# Nanobody variants against a Streptomyces ATP-binding protein

A helix-borne phenylalanine, lying beside an exposed β-strand, marks the site on this target, an ATP-binding protein from Streptomyces.

Target: MQGVPVRAAEARNFVHDLLHKIGSPVDDLALVDALLVTTELVTNAQRHGGGLTGFTARVVEGCLEVAVEDGSAHCPAAASPQTPGRDPGATGGYGWPLIQRLARSVEITATVTGKTIRVILPL

Starting nanobody: QLQLVESGGGLVQAGGSMRLSCAASGTLRIYAMGWHRQAPGKQRELVARIDSGGTDYDDSVKGRFTISRDNTKNTVYLQMNSLKVEDTAVYYCAAFTIKDGPYVASLRAYWGQGTQVTVSS

The predicted pose of the binder on its target:
């Protein structure tokens, strides 16, 4: 559904402001990773998940948890093996493998109306 | 939970005006409100949105439609002037709630049941 009010830029702003509020310095690389993962999660929900229905970012025990809900029970092909014969670096740039590489954990949970993808990132 | 109650709508002749309203009730803090519409056989599309930063309109309604909000009642209005046949659609109120604190930011979308607007020539 096009026109969902939470856009990737808005989600990035919410994460940025959250990490600014926690009172401890956040490493610049951790901030960049958090914003990149947030962008990919929201974009994935909008392009492949039937539209974004919820977004939560939370700081817990030195980690950032980002959770995205959408209206599709269809899971990403996250567990599928990458083609091993691709050149180094050729598989990047489309989000899901990047999320899996940067995240401490990724959990996908079915909901009544779709799914939630929850990602834990070290700060 | 959040409930959205839409009112207004109905039949109007082209060139006429109509005002839609949507009242939000519940314990959730609202970040943004707006209107979307869905014409027969088409996808739901944004019409107008209002938040603390201002208003946004789809190009097709700029200058004809005005969104406004009564901050004391969590109610949003859509004033629709110079209506055209192509404005015929089901109009849906949308509200986006925010829950934030020093360690959390959370947003969720809620939709009304829709109200029919029919513009006759």
């Amino acid at each position: 559904m096009q026109g969902v009010p939470v856009r990737a830029a808005e989600a990035r702003n919410f994460v940025h402001d959250l990490l600014h509020k926690i009172g401890s310095p956040v490493d610049d690389l951790a901030l960049v990773d958090a914003l990149l993962v947030t962008t990919e999660l929201v974009t994935n929900a909008q392009r492949h998940g039937g539209g974004l229905t919820g977004f939560t970012a939370r700081v817990v025990e030195g980690c950032l948890e980002v959770a995205v809900e959408d209206g599709s029970a269809h899971c990403p092909a996250a567990a599928s093996p990458q083609t091993p014969g691709r050149d180094p670096g050729a598989t990047g740039g489309y989000g899901w493998p990047l999320i899996q590489r940067l995240a401490r954990s990724v959990e996908i949970t079915a909901t009544v109306t779709g799914k939630t993808i929850r990602v834990i990132l070290p700060l | 939970q959040l409930q959205l109650v839409e009112s207004g709508g109905g039949l109007v002749q082209a060139g006429g005006s109509m005002r839609l309203s949507c009242a939000a009730s519940g314990t959730l803090r609202i970040y943004a409100m707006g209107w979307h519409r869905q014409a027969p056989g088409k996808q739901r599309e944004l019409v107008a949105r209002i938040d603390s930063g201002g208003t946004d309109y789809d190009d097709s309604v700029k200058g004809r439609f005005t969104i406004s909000r009564d901050n004391t009642k969590n109610t949003v209005y859509l004033q629709m002037n110079s209506l055209k046949v192509e404005d015929t659609a089901v109009y849906y109120c949308a509200a986006f709630t925010i829950k934030d604190g020093p360690y959390v930011a959370s947003l969720r979308a809620y939709w009304g049941q829709g109200t029919q607007v029919t513009v006759s020539s």

At the start, the binder's CDR3 loop paired with the backbone of target residues T53 to V59, while binder Y31, I98 and L107 surrounded that phenylalanine, F14. Numbering is sequential along each chain and follows no antibody scheme. All structures and binding effects were computed, and none was measured. Each round was compared with the parent sequence, the best design up to that point.

Round 1. V104T, in CDR3, left the ranking essentially unchanged. Threonine lay against target R58 as the similarly shaped valine had, and added a hydrogen bond to the target's A57 backbone without evident benefit. The parent sequence was kept.

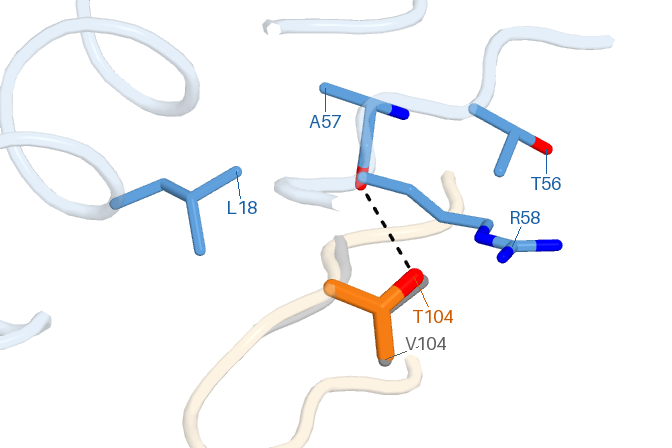
V104T, with the old side chain gray, the new one orange and target L18, T56, A57 and R58 blue. These views use one predicted model apiece and draw its polar contacts as dashes; the text goes by what most predictions agree on, which may be fewer bonds.

Round 2. G101E, in CDR3, ranked level with the parent sequence and was set aside. Both residues hydrogen-bonded to target K21 through their backbone, and the added carboxylate found no partner.

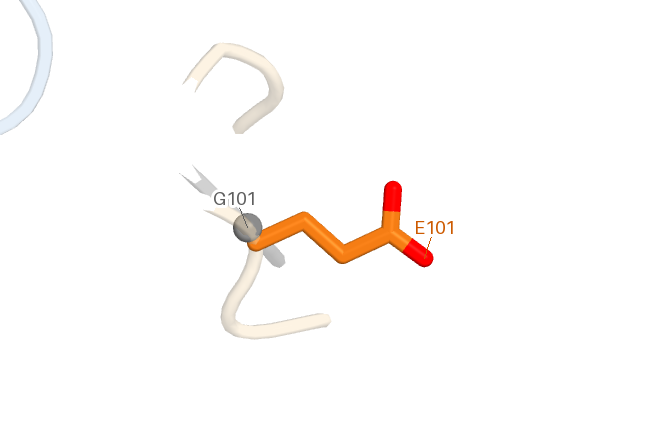
G101E, with no target residue near enough to be drawn.

Round 3. S106P, in CDR3, ranked lower and was dropped. Serine had touched and hydrogen-bonded to target T56, whereas the variant could not be placed reliably. Proline lacks the hydroxyl and may also have distorted the paired strand.

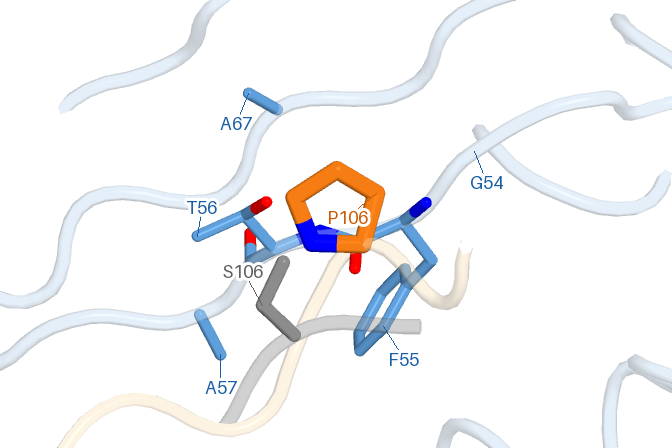
S106P laid onto the parent's pose, near target G54, F55, T56 and A57.

Round 4. R49K, in CDR2, made little difference, so arginine stayed. Lysine lost the hydrogen bond to the target's P5 backbone but kept the salt bridge to target E10, suggesting that the charge mattered more.

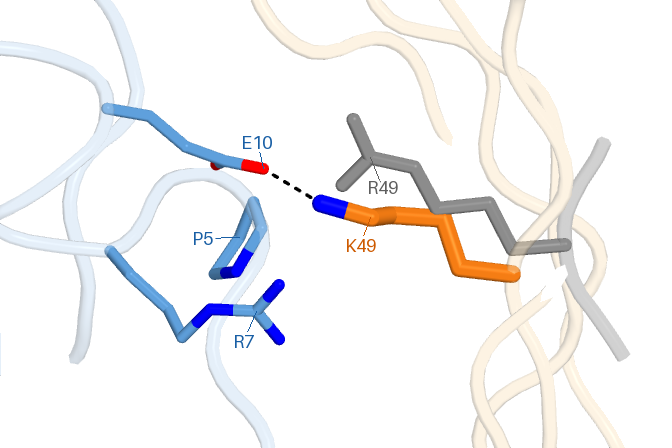
R49K beside target P5, R7 and E10.

Round 5. Y103P with V104T ranked far lower and was discarded. In CDR3, Y103 had contacted target I22 and paired with the V59 backbone, while V104 met target R58. No dependable pose emerged for the variant. Since V104T alone was neutral, the likely cause was proline, which cannot donate a backbone hydrogen bond.

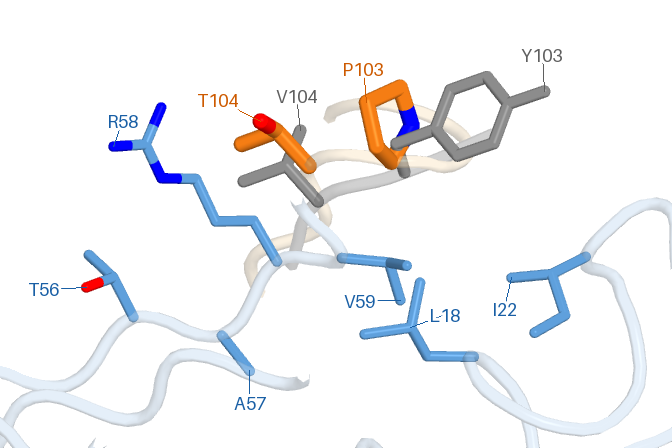
Y103P and V104T with target L18, I22 and T56 to V59.

Round 6. Together, S106R and L107N were predicted to diminish binding sharply and were rejected. The original CDR3 serine had bonded to target T56, and the leucine had nestled among target V6, F14 and F55. The new pose was uncertain. Polar asparagine may suit that hydrophobic patch poorly, but neither mutation was tested alone.

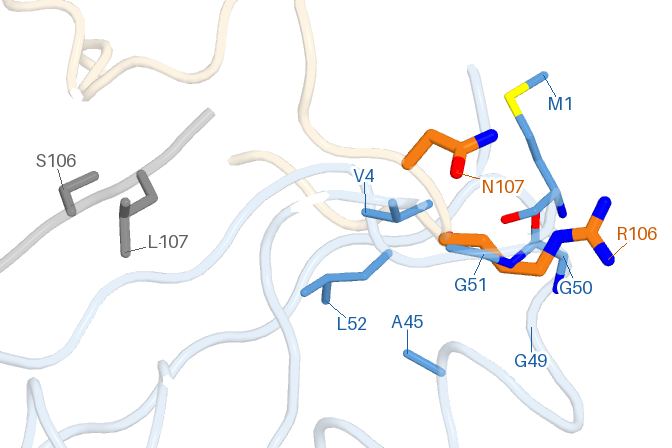
S106R and L107N laid onto the parent's pose, with target M1, V4, A45 and G49 to L52.

Round 7. A105V, in CDR3, ranked far higher and gave a new parent sequence. Alanine had offered only a backbone hydrogen bond to target A57. Valine kept it and reached target F14, probably filling hydrophobic space with a side chain well suited to strands. Elsewhere, binder H36 met target G3, and binder R49 exchanged its bond to target P5 for contact with R7.

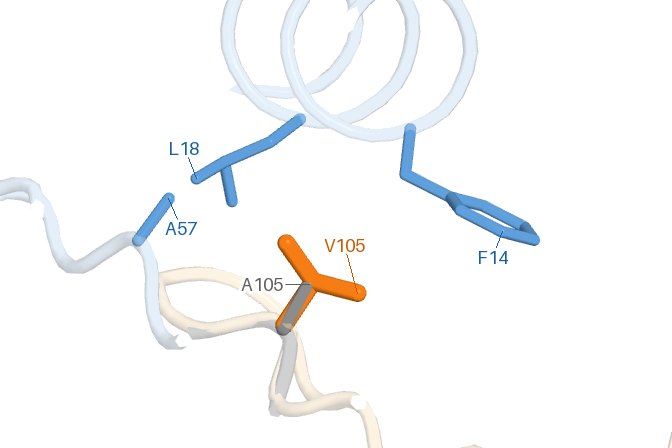
A105V near target F14, L18 and A57.

Round 8. L107S ranked lower, and leucine was retained. Serine preserved backbone pairing with target F55 but gave up the packing against V6, F14 and F55, presumably being too small and polar. Binder S106 also lost its hydrogen bond to target T56.

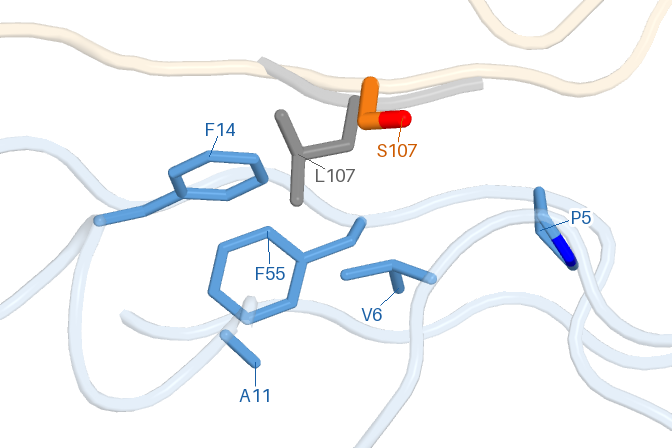
L107S among target P5, V6, A11, F14 and F55.

Round 9. Combining Y31M in CDR1 with R108Y in CDR3 lowered the ranking greatly, so neither was kept. Binder Y31 had by now been hydrogen-bonded to target E10, and R108 had formed a salt bridge with target E69. Methionine only grazed target F14, and the new tyrosine scarcely reached target T53 and T56. Either loss, or both, could have been responsible.

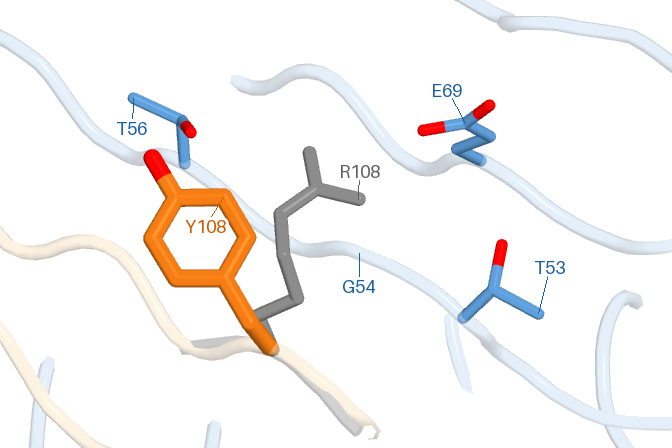
R108Y near target T53, G54, T56 and E69.

Round 10. D56V, in CDR2, ranked about the same and was not adopted. A salt bridge to target R7 gave way to a glancing contact, which suggested that this ion pair contributed little.

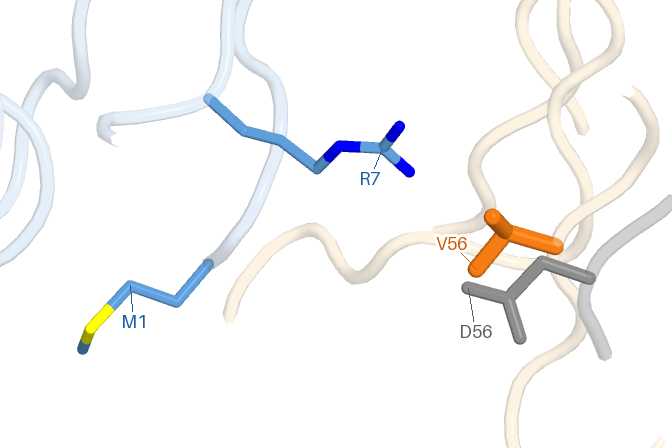
D56V with target M1 and R7.

Round 11. S106H and A109P, both in CDR3, were predicted to boost binding and entered the parent sequence. Histidine kept serine's hydrogen bond to target T56 and added one to the F55 backbone. Proline gave up alanine's backbone bond to target T53 but extended its packing from P5 and T53 to V6 and L52. Binder L107 also reached target A11, and binder R49 regained its bond to target P5. The gain could not be assigned to either mutation alone.

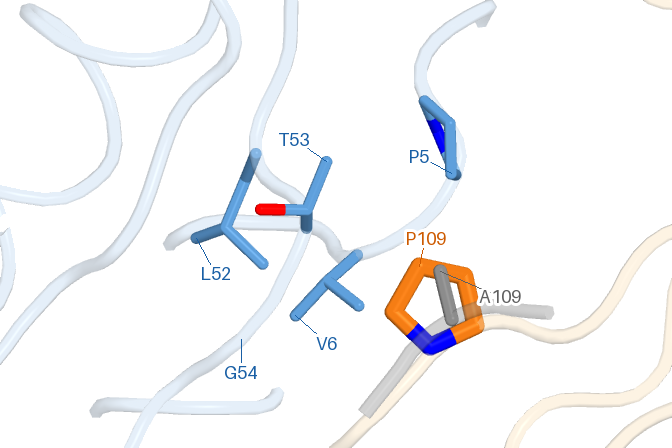
A109P beside target P5, V6, L52, T53 and G54.

Round 12. R49E ranked far below the parent sequence and was dropped. Glutamate formed a salt bridge with target R7, but arginine's bonds to target E10 and P5 vanished, as did the hydrogen bond from binder Y31 to E10. Given the tolerance for lysine, E10 appeared to favor a positive neighbor.

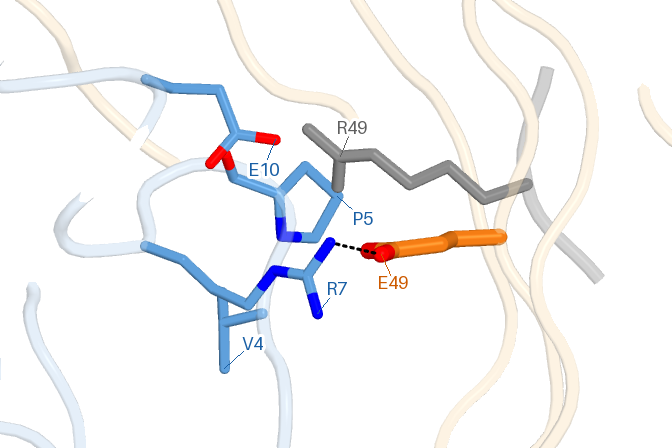
R49E near target V4, P5, R7 and E10.

Round 13. D56R was predicted to diminish binding greatly and was rejected. The pose shifted, with arginine meeting target L29 and D33 in place of aspartate's partner R7, and binder Y31 lost its hold on target E10. Because valine had been tolerated, repulsion from R7 or attraction to D33 was a likelier cause than the missing salt bridge.

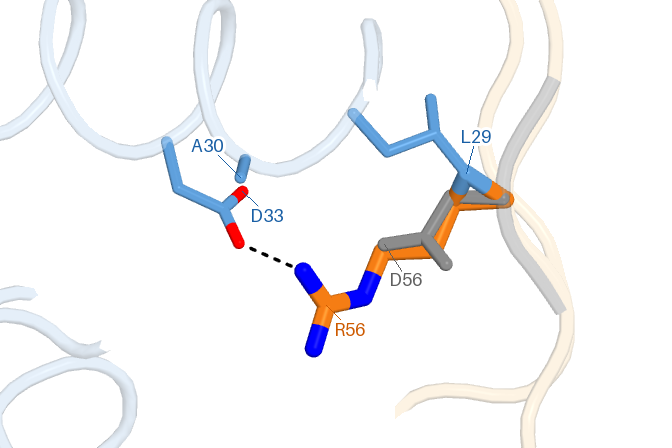
D56R with the parent binder laid onto the new pose, near target L29, A30 and D33.

Round 14. With L107V the design ranked far lower, so leucine stayed. Valine still touched target F14 and F55 and kept the backbone pairing, but no longer reached A11. Contacts also rearranged around the target's N-terminal loop. Hydrophobicity apparently was not enough without leucine's length and shape.

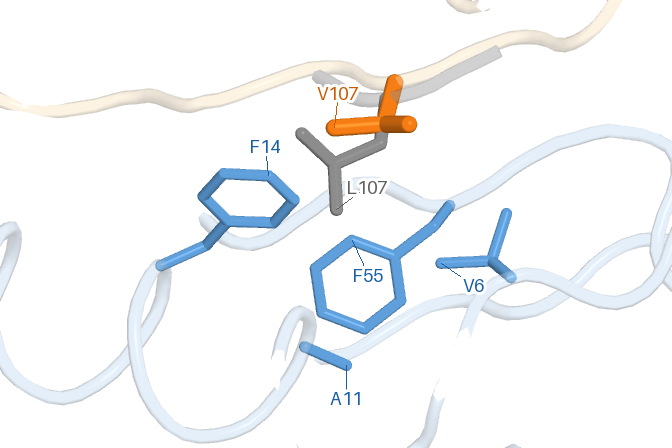
L107V among target V6, A11, F14 and F55.

Round 15. F96V, in CDR3, ranked higher and was carried forward. Phenylalanine had touched only target P5, whereas valine met both P5 and V6. Binder H36 gained contact with target G3 and V4, and binder A94 with P5, although binder L46 and L107 lost target G3 and A11, respectively. The smaller side chain may have let the target's loop settle closer.

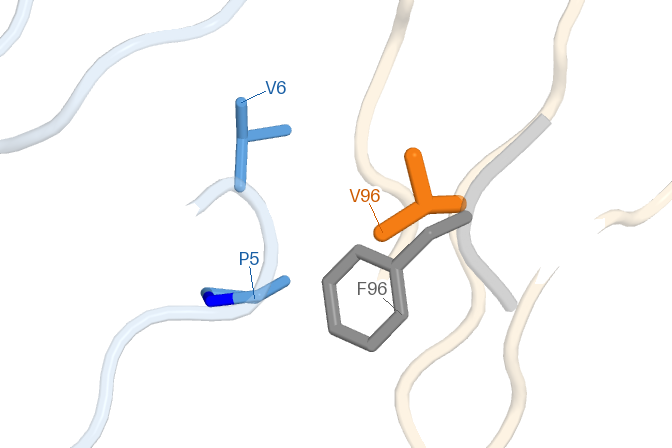
F96V beside target P5 and V6.

Round 16. Y103I had no appreciable effect on rank, and tyrosine remained. Isoleucine lost the contact with target I22 but preserved pairing with V59, implying that the backbone mattered more here than the ring.

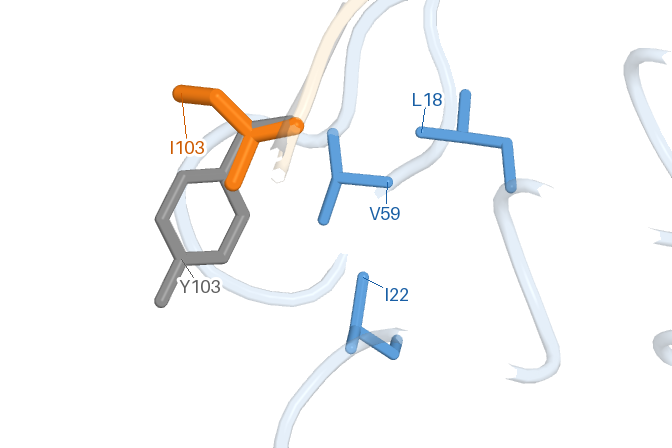
Y103I near target L18, I22 and V59.

Round 17. D56S with V104E ranked alongside the parent sequence, which was retained. Serine only brushed target R7, aspartate's salt-bridge partner. Glutamate rested against target R58 as valine had, forming no salt bridge despite their opposite charges.

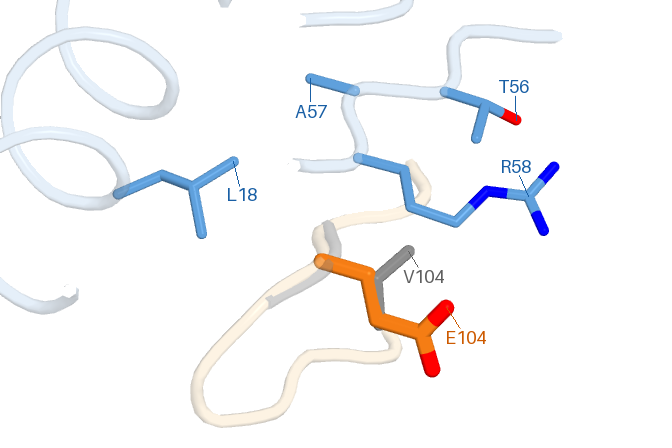
V104E with target L18, T56, A57 and R58.

Round 18. V104S left the ranking about where it was and was not adopted. Serine maintained the contact with target R58, consistent with a position that asked little of its side chain.

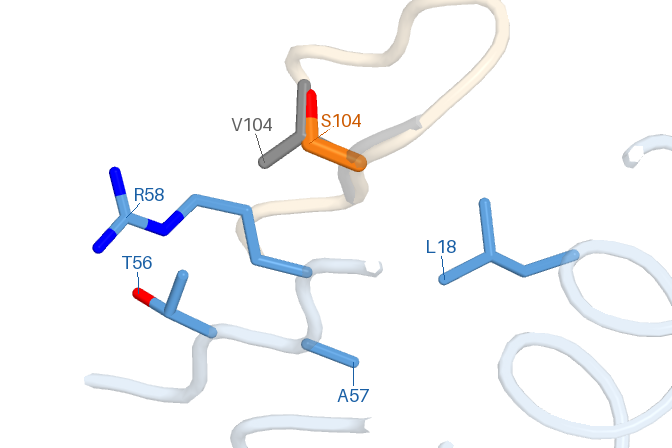
V104S with target L18, T56, A57 and R58.

The best design came from round 15 and carried F96V, A105V, S106H and A109P. It ranked far higher than the start, and its interface was predicted with confidence.

Final nanobody: QLQLVESGGGLVQAGGSMRLSCAASGTLRIYAMGWHRQAPGKQRELVARIDSGGTDYDDSVKGRFTISRDNTKNTVYLQMNSLKVEDTAVYYCAAVTIKDGPYVVHLRPYWGQGTQVTVSS

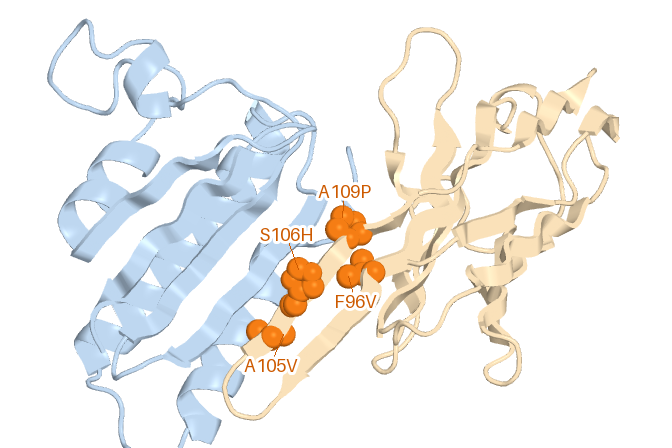
The final complex, with the target pale blue, the binder pale orange and side chains that differ from the start as orange spheres.

Overall, the predictions favored a CDR3 that paired with the target backbone at F55, A57 and V59 while turning hydrophobic side chains toward F14: valine at binder position 105 and leucine at 107. Against target P5 and V6 they preferred a compact valine at binder position 96. Proline at 109, beside the same loop, was favored jointly with histidine at 106, which bonded to target T56. Binder position 49 called for a positive charge facing target E10, and binder Y31 and R108, replaced only as a pair, were best kept for target E10 and E69.

Binder position 104 tolerated varied side chains, 101 accepted glutamate, 103 isoleucine, and 56 the neutral residues tried. The predictions disfavored proline at 103 or 106 within the paired strand, shorter or polar residues at 107, and charge reversal at 49 or 56.